# Fitting an antibody to a loop-rich face of a DapH/DapD/GlmU-related protein

A surface that mixes greasy side chains with exposed backbone poses a chemical problem: a binder must cover the former without leaving the latter short of hydrogen-bond partners. This site on a DapH/DapD/GlmU-related protein from Streptococcus pneumoniae presented both, along with histidines and a lysine. All structures and binding outcomes described here were predicted computationally, not measured.

Target sequence: MTIQHHVTLGIKNDDRIIIGENCFIGAYAFILGNVKIGANSKIGAGTIVLHDVPDGSTVVNPVELKALASEANVQ

Starting antibody Fv: VH: QVQLVQSGAEVKKPGASVKVSCKVSGYSVNYLVFHWVRQAPGKGLEWMGGFKPRADKAIYAQKFQGRVTMTEDTSTDTAYMELSSLRSEDTAVYYCATPIGGDSEDNGLDPWGQGTLVTVSS VL: QSVVTQPPSVSAAPGQKVTISCSGSSSNIGSYAVSWYQQLPGTAPKLLIYDNNKRPSGIPDRFSGSKSGTSATLGITGLQTGDEADYYCGTYDSSIDDDVFGGGTKLTVL

Backbone model:
């Protein structure tokens, strides 16, 4: 597991964040709330994570729309 | 796509404060990271700090600790940088910028605001 | 004084190749990713390279980046007069806990 500089994990003591094996969390990313990050996942730099991430995922800032495009059916 | 539009040029006297705005369009300010970078005339880029509005978390460059404050207003989707106790050496163009995101690992900044000239003169 | 250094200027003719160096230490380039920026006169910086060698969408492959040890290099091939600009490297420095930029390199296309 690799966590780059200035990553924020939760804003309250009761936020429960679980990070699986072999994850990479890019610089300035922030994971807020009760979130599980699945194994072998990558969180892009500056990305906010508010929901569970499945194993082997790459999560990007919604502005890049990479993750949003793959989830376009929910909108 | 995210676009960053900054407030207009300002002229200040030494000892005053300036507050530069960076309005976001195309996305909510609350879900971005903002970096502030300045450039004195004829000089290079100088990082001032980074701010995560949703987490209310700022990291200020060592040089600016105690003089800089970074904030946001979610109702107007605007980020702010305030620099106090201004000196003539603070004359610069001030930029806001956001991380490129995607699968990036570190601090590639894209996009940038157009810049705000702040002139400090006695 | 930046903790990473660049040559103040470089020049080359149209169609040629140029490289711009960014020299640092184990507390910055040796440990953290490097980005490169182009600043055309009177404009905001534009990201050319991130994560040492990746190009954002829209940046042509005649711009390339590499890193070895505590030094990084921006390569530009097929030089055009429109490439005349200031170029900056950027990275993180753990010794001061700041993001940092090199001092900049002015590219003149003769």
């Amino acid at each position: 597991m690799t966590i780059q500089h200035h990553v924020t994990l939760g804003i309250k003591n009761d936020d429960r964040i679980i990070i699986g094996e072999n994850c990479f969390i890019g610089a300035y990313a922030f994971i807020l709330g009760n979130v599980k990050i699945g194994a072998n996942s990558k969180i892009g730099a500056g990305t906010i994570v508010l929901h569970d991430v499945p194993d082997g995922s790459t999560v990007v800032n919604p502005v890049e729309l990479k993750a949003l495009a793959s989830e376009a059916n929910v909108q | 796509q995210v676009q960053l539009v900054q407030s207009g040029a300002e002229v200040k006297k030494p000892g005053a404060s300036v507050k530069v705005s960076c309005k976001v369009s195309g996305y909510s300010v609350n879900y971005l990271v903002f970096h502030w970078v300045r450039q004195a005339p004829g000089k290079g880029l100088e990082w001032m700090g980074g701010f995560k509005p949703r987490a209310d978390k700022a990291i200020y460059a060592q040089k600016f600790q105690g003089r800089v404050t970074m904030t946001e207003d979610t109702s107007t989707d605007t980020a702010y940088m305030e620099l106090s106790s201004l000196r003539s050496e603070d004359t610069a163009v001030y930029y806001c910028a956001t991380p490129i995101g995607g699968d990036s690992e570190d601090n590639g900044l894209d996009p940038w605001g157009q810049g705000t000239l702040v002139t400090v003169s006695s | 004084q930046s903790v990473v250094t660049q040559p103040p200027s470089v020049s080359a003719a149209p169609g040629q190749k140029v490289t711009i160096s960014c020299s640092g230490s184990s507390s910055n380039i040796g440990s953290y990713a490097v980005s490169w920026y182009q600043q055309l006169p009177g404009t905001a910086p534009k990201l050319l390279i991130y994560d040492n060698n990746k190009r954002p969408s829209g940046i042509p492959d005649r711009f390339s980046g590499s890193k070895s040890g505590t030094s990084a290099t921006l390569g530009i091939t097929g030089l055009q007069t429109g490439d005349e600009a200031d170029y900056y490297c950027g990275t993180y420095d753990s010794s001061i806990d700041d993001d940092v930029f090199g001092g900049g390199t002015k590219l003149t296309v003769l």

Antibody residues carry the label VH or VL, and numbering runs sequentially along each chain. Each step mutated the baseline, meaning the best design up to that point.

## The heavy-chain loops and their light-chain neighbor

Step 1, VH Y31->I/G102->L/E105->K, scored below the starting baseline. In CDR-H1, VH Y31 had rested on target I48. In CDR-H3, VH G102 had grazed target G44 and V60, while VH E105 lay against target F24, shared a backbone hydrogen bond with target A27 and formed a salt bridge with target K42. Placing lysine opposite lysine may have caused repulsion, but the variant could not be placed reliably, and no mutation was isolated.

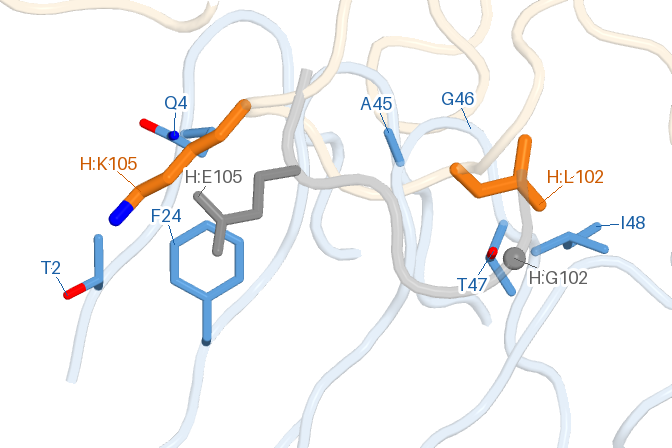
VH G102->L/E105->K overlaid on the earlier pose near target F24, A45 and I48, with old side chains gray, new ones orange and target residues blue. Only one of the repeated predictions is pictured each time, with dashes for its possible hydrogen bonds; only those that persist from model to model count as bonds in the text.

Step 2, VH Y31->S/K52->E, was predicted to impair binding. VH K52 in CDR-H2 had hydrogen-bonded to the target's T8 and H6 backbone while lying across its Y28 and F30. Glutamate cannot donate hydrogen bonds as lysine does, and serine covers less surface than tyrosine. Either could have mattered, though no dependable pose emerged.

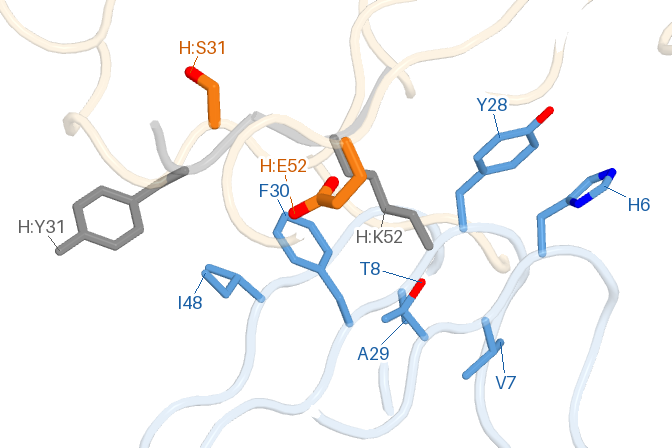
VH Y31->S/K52->E laid onto the earlier pose beside target H6, T8, Y28, F30 and I48.

In step 3, VH S104->Y alone scored below the baseline. This CDR-H3 serine had bonded backbone to backbone with target A45. The variant's position was uncertain, but such a close main-chain approach may depend on the side chain it carries.

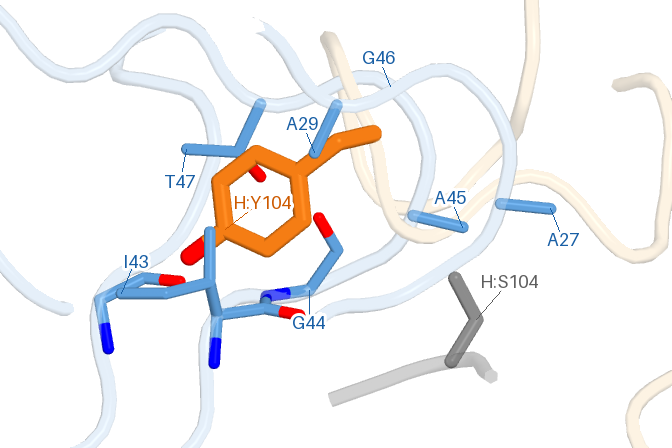
VH S104->Y superimposed on the earlier pose near target G44, A45 and G46.

Step 4 combined VH L32->Q/VH S104->V/VL Y92->S, and predicted binding weakened. Besides altering the serine at target A45, it replaced a CDR-H1 leucine that brushed target F30 and a CDR-L3 tyrosine that leaned on target H5. With no trustworthy pose, the cause remained open.

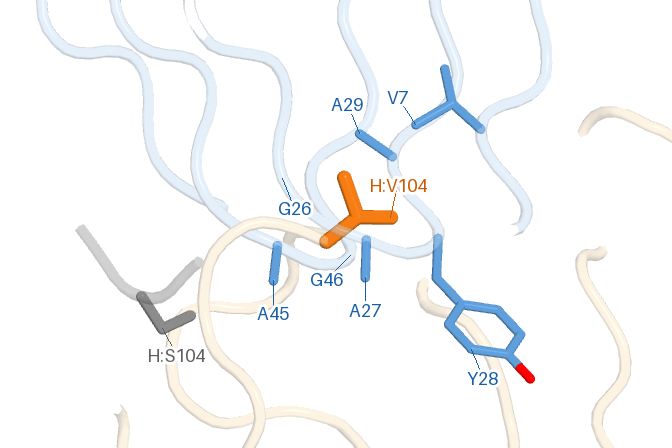
VH S104->V placed on the earlier pose near target A27, Y28 and A45.

Step 5, VH D106->T/VL Y92->M, also scored below the baseline, which remained the starting design. Both original residues had engaged target H5, the CDR-H3 aspartate through a hydrogen bond and the tyrosine through packing. Changing them together may have loosened the hold on that histidine, although the new contacts could not be assigned.

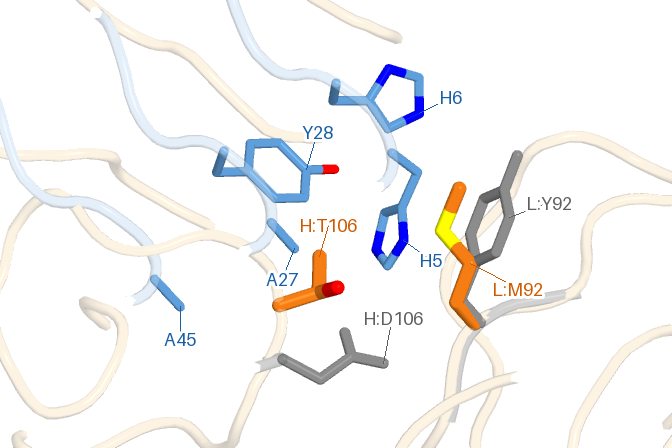
VH D106->T/VL Y92->M overlaid on the earlier pose around target H5, H6 and Y28.

## CDR-H2 and CDR-L3 at the histidines and aromatic patch

Step 6, VH I59->N, was predicted to improve binding and became the baseline. This CDR-H2 position sat against target H6 both before and after. A polar amide may suit a histidine neighbor better than a hydrocarbon does, but no new hydrogen bond appeared to explain the gain.

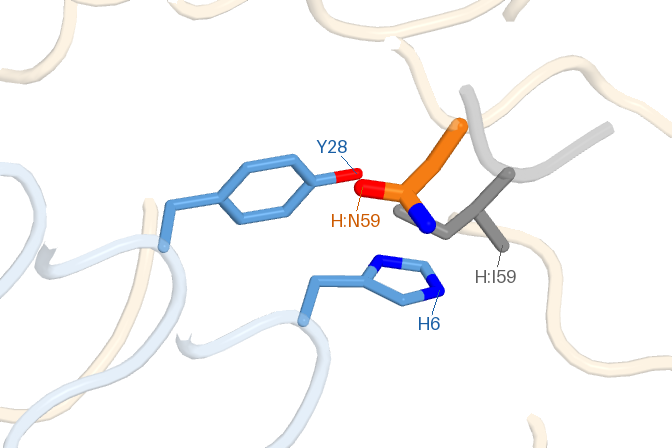
VH I59->N beside target H6 and Y28.

Step 7, VH K52->R/VL D99->E, scored above that baseline, and both mutations were carried forward. Arginine traded the lysine's hydrogen bonds to target H6 and T8 for bonds to the backbone of target Y28 and G46, and lay against target F30 and I48. In CDR-L3, the longer glutamate kept the bond to target Y28 and also reached target H5.

Nearby, VH Y31 gained contact with target N61 and P62, and VH A55 with target F30, while VH V33 lost target F30 and G46, and VH R54 lost target L32. A preference for a long, positive hydrogen-bond donor at VH 52 would fit step 2 as well, but the credit here belonged to the pair.

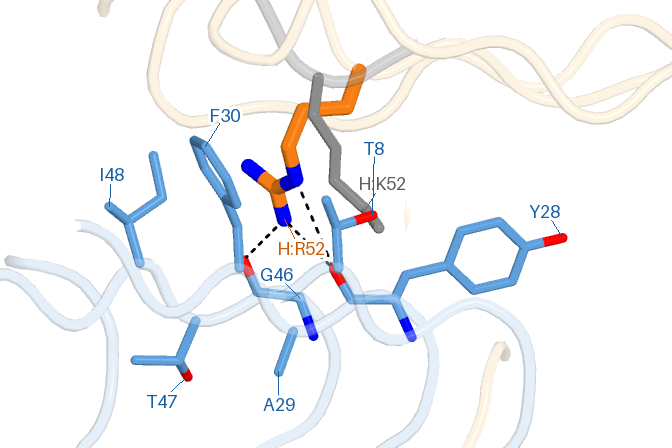
VH K52->R among target T8, Y28, F30, G46 and I48.

## CDR-H3 and CDR-H1 along the target's loops

Step 8, VH S104->G/N107->G, scored far below the baseline. VH G104 retained the backbone bond to target A45, but VH G107 only skimmed that alanine, whereas the asparagine had rested on target Y28. VH D106 lost its bond to target H5, and VH Y31 its packing against target N61. The extra glycines may have made CDR-H3 too flexible.

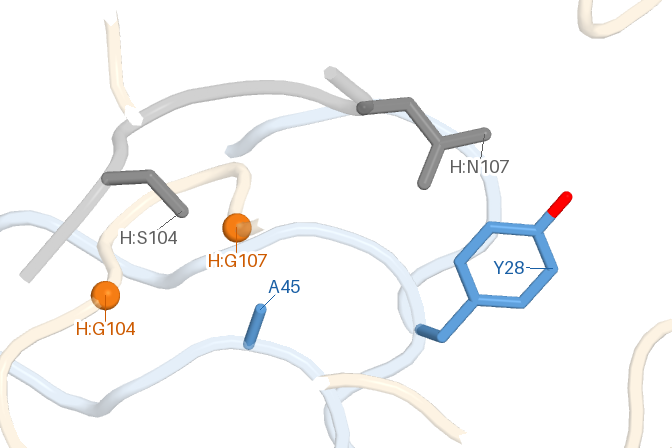
VH S104->G/N107->G next to target Y28 and A45.

With step 9, VH Y31->V/N59->D, predicted binding was essentially unchanged, and the baseline stayed. The tyrosine had covered target I48, N61, P62 and E71, with a backbone hydrogen bond to target N61; valine merely grazed the first three. VH D59 still met target H6, but the bonds from VL D97 to target H6 and VL E99 to target H5 disappeared. Gains elsewhere may have compensated: VH R54 met target L50, VH K57 met target T8, and VH E105 recovered a salt bridge to target K42 that the baseline lacked.

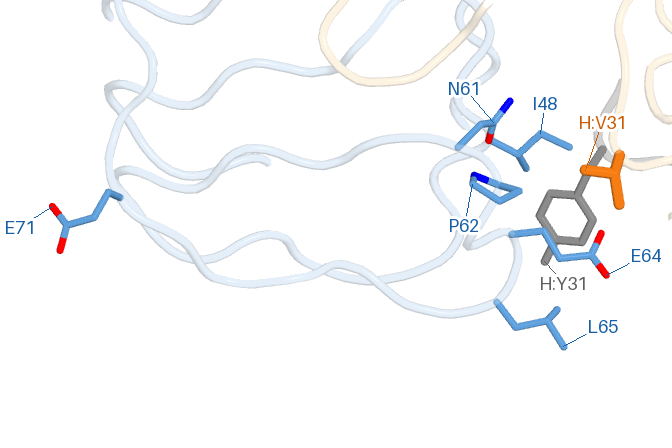
VH Y31->V facing target I48, N61, P62 and E71.

Step 10, VH P99->L/D106->T/N107->G, scored above the baseline and replaced it. Proline had made no steady target contact, whereas leucine settled against target Y28 and A45. Threonine exchanged the hydrogen bond to target H5 for packing, and glycine again left target Y28 for a light touch on target A45.

Leucine plausibly took over covering the aromatic ring, though it was never tested alone. The other two mutations had appeared in the lower-scoring steps 5 and 8, a reminder that a combination's outcome need not apply to each member.

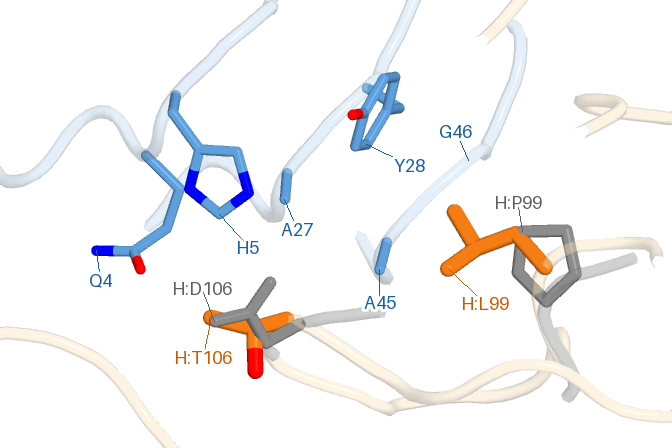
VH P99->L/D106->T near target H5, Y28 and A45.

## CDR-H1 around target P62

Step 11, VH Y31->E, was predicted to impair binding relative to the new baseline. Tyrosine had spanned target I48, N61, P62 and L65 and made the backbone bond to target N61; glutamate met only target V63. VH Y27 also touched that valine but lost its bond to the target P62 backbone, and VH R52 slipped off target F30. A carboxylate was probably a poor cover for this largely nonpolar patch.

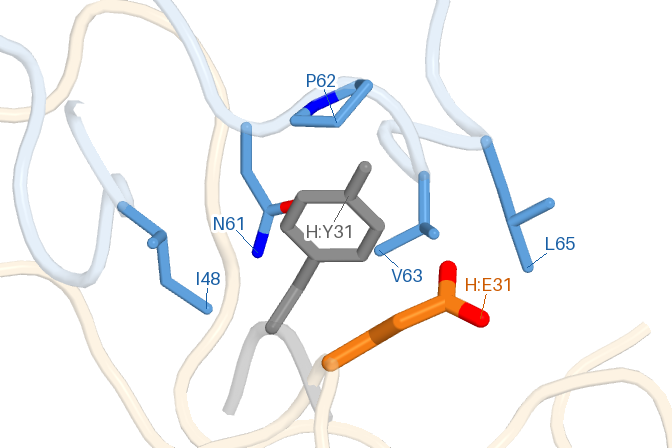
VH Y31->E with target I48, N61, P62, V63 and L65.

In step 12, VH Y31->L/G107->L scored below the baseline. VH L31 retained only target P62 from the tyrosine's patch, while VH L107 swapped a faint contact with target A45 for one with target Y28. VH Y27 again lost its bond to target P62, although VH E105 gained the salt bridge to target K42. Hydrophobicity alone apparently did not reproduce the ring's reach, but either leucine could have contributed.

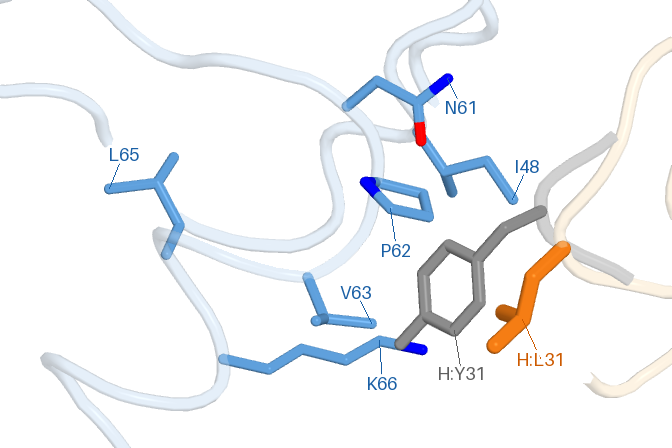
VH Y31->L near target I48, N61, P62 and L65.

## CDR-H3 beside target K42 and A45

Step 13, VH S104->W/VL D97->N, was predicted to impair binding severely. Tryptophan lost the backbone bond to target A45 and only brushed target G44 and A45. In CDR-L3, the hydrogen bond to target H6 faded to a marginal contact. VH D103 lost its backbone bond to target K42, and VH T106 left target H5. These losses, perhaps reflecting a displaced loop, seemingly outweighed any relief from separating the like charges of VL K54 and target K42.

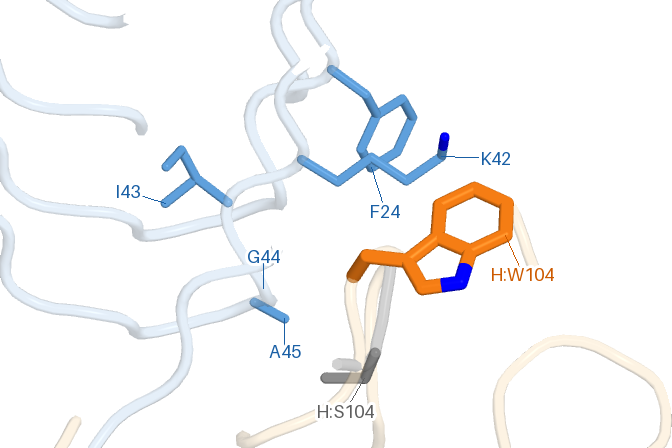
VH S104->W beside target F24, K42, G44 and A45.

Step 14, VH G102->F, scored below the baseline. Glycine had lightly touched target G44, A45, T47 and V60, and the much larger ring managed only glancing contacts with target G44, A45, V60 and V63. VH D103 exchanged its backbone bond to target K42 for a salt bridge. Glycine may permit a loop shape that larger residues disturb, consistent with step 1.

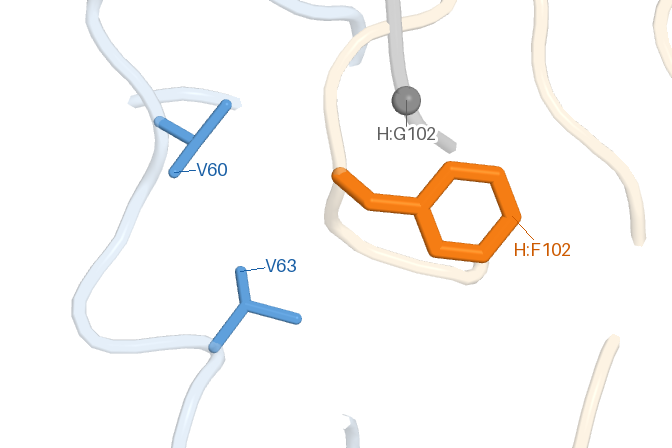
VH G102->F near target V60 and V63.

For step 15, VH S104->R, predicted binding fell below the baseline. The backbone bond to target A45 survived, VH L99 gained contact with target G46, and VH I100 added a backbone bond to target N61. These contacts did not explain the decline.

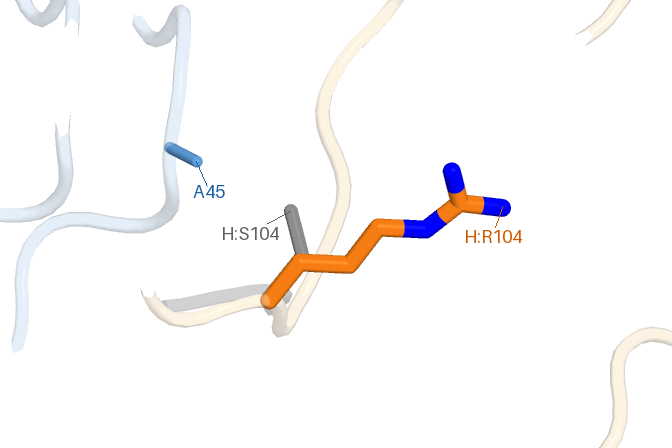
VH S104->R next to target A45.

## The interface as a whole

The best design came from step 10 and scored far above the start, with a confidently predicted interface. It carried VH K52->R/I59->N/P99->L/D106->T/N107->G and VL D99->E.

Final sequence: VH: QVQLVQSGAEVKKPGASVKVSCKVSGYSVNYLVFHWVRQAPGKGLEWMGGFRPRADKANYAQKFQGRVTMTEDTSTDTAYMELSSLRSEDTAVYYCATLIGGDSETGGLDPWGQGTLVTVSS VL: QSVVTQPPSVSAAPGQKVTISCSGSSSNIGSYAVSWYQQLPGTAPKLLIYDNNKRPSGIPDRFSGSKSGTSATLGITGLQTGDEADYYCGTYDSSIDDEVFGGGTKLTVL

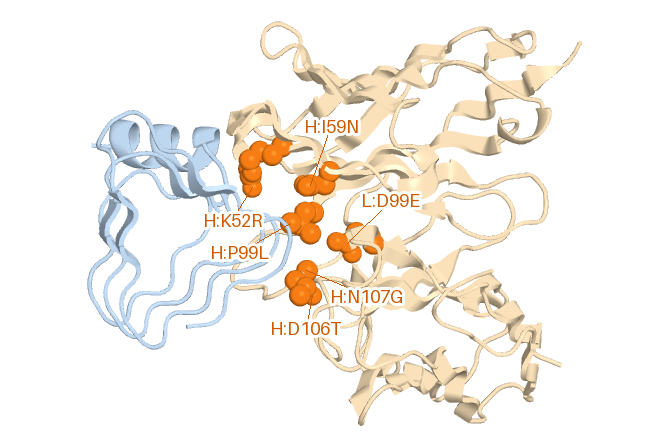
The final complex, with the target pale blue, the binder pale orange and side chains that differ from the start as orange spheres.

The predictions favored covering the target's nonpolar patches while pairing with its backbone. That meant arginine at VH 52 to reach the backbone of target Y28 and G46, and leucine at VH 99 against target Y28 and A45, accompanied by glycine at VH 107. Tyrosine at VH 31 covered the patch around target P62, although valine was tolerated in one combination. Around target H5 and H6, the favored set was polar or aromatic: VH N59 and T106 with VL Y92, D97 and E99. Of the retained mutations, only VH I59->N was tested alone.

The predictions also favored preserving the backbone bonds from VH 103–105 to target K42, A45 and A27, with glycine at VH 102 and serine at VH 104. Every variant replacing that serine scored lower, whether the substitute was larger or smaller. Other changes to avoid were bulk at VH 102, glutamate at VH 31 and, on the weaker evidence of combined mutations, charge reversal at VH 52 or VH 105 and loss of the VL Y92 ring.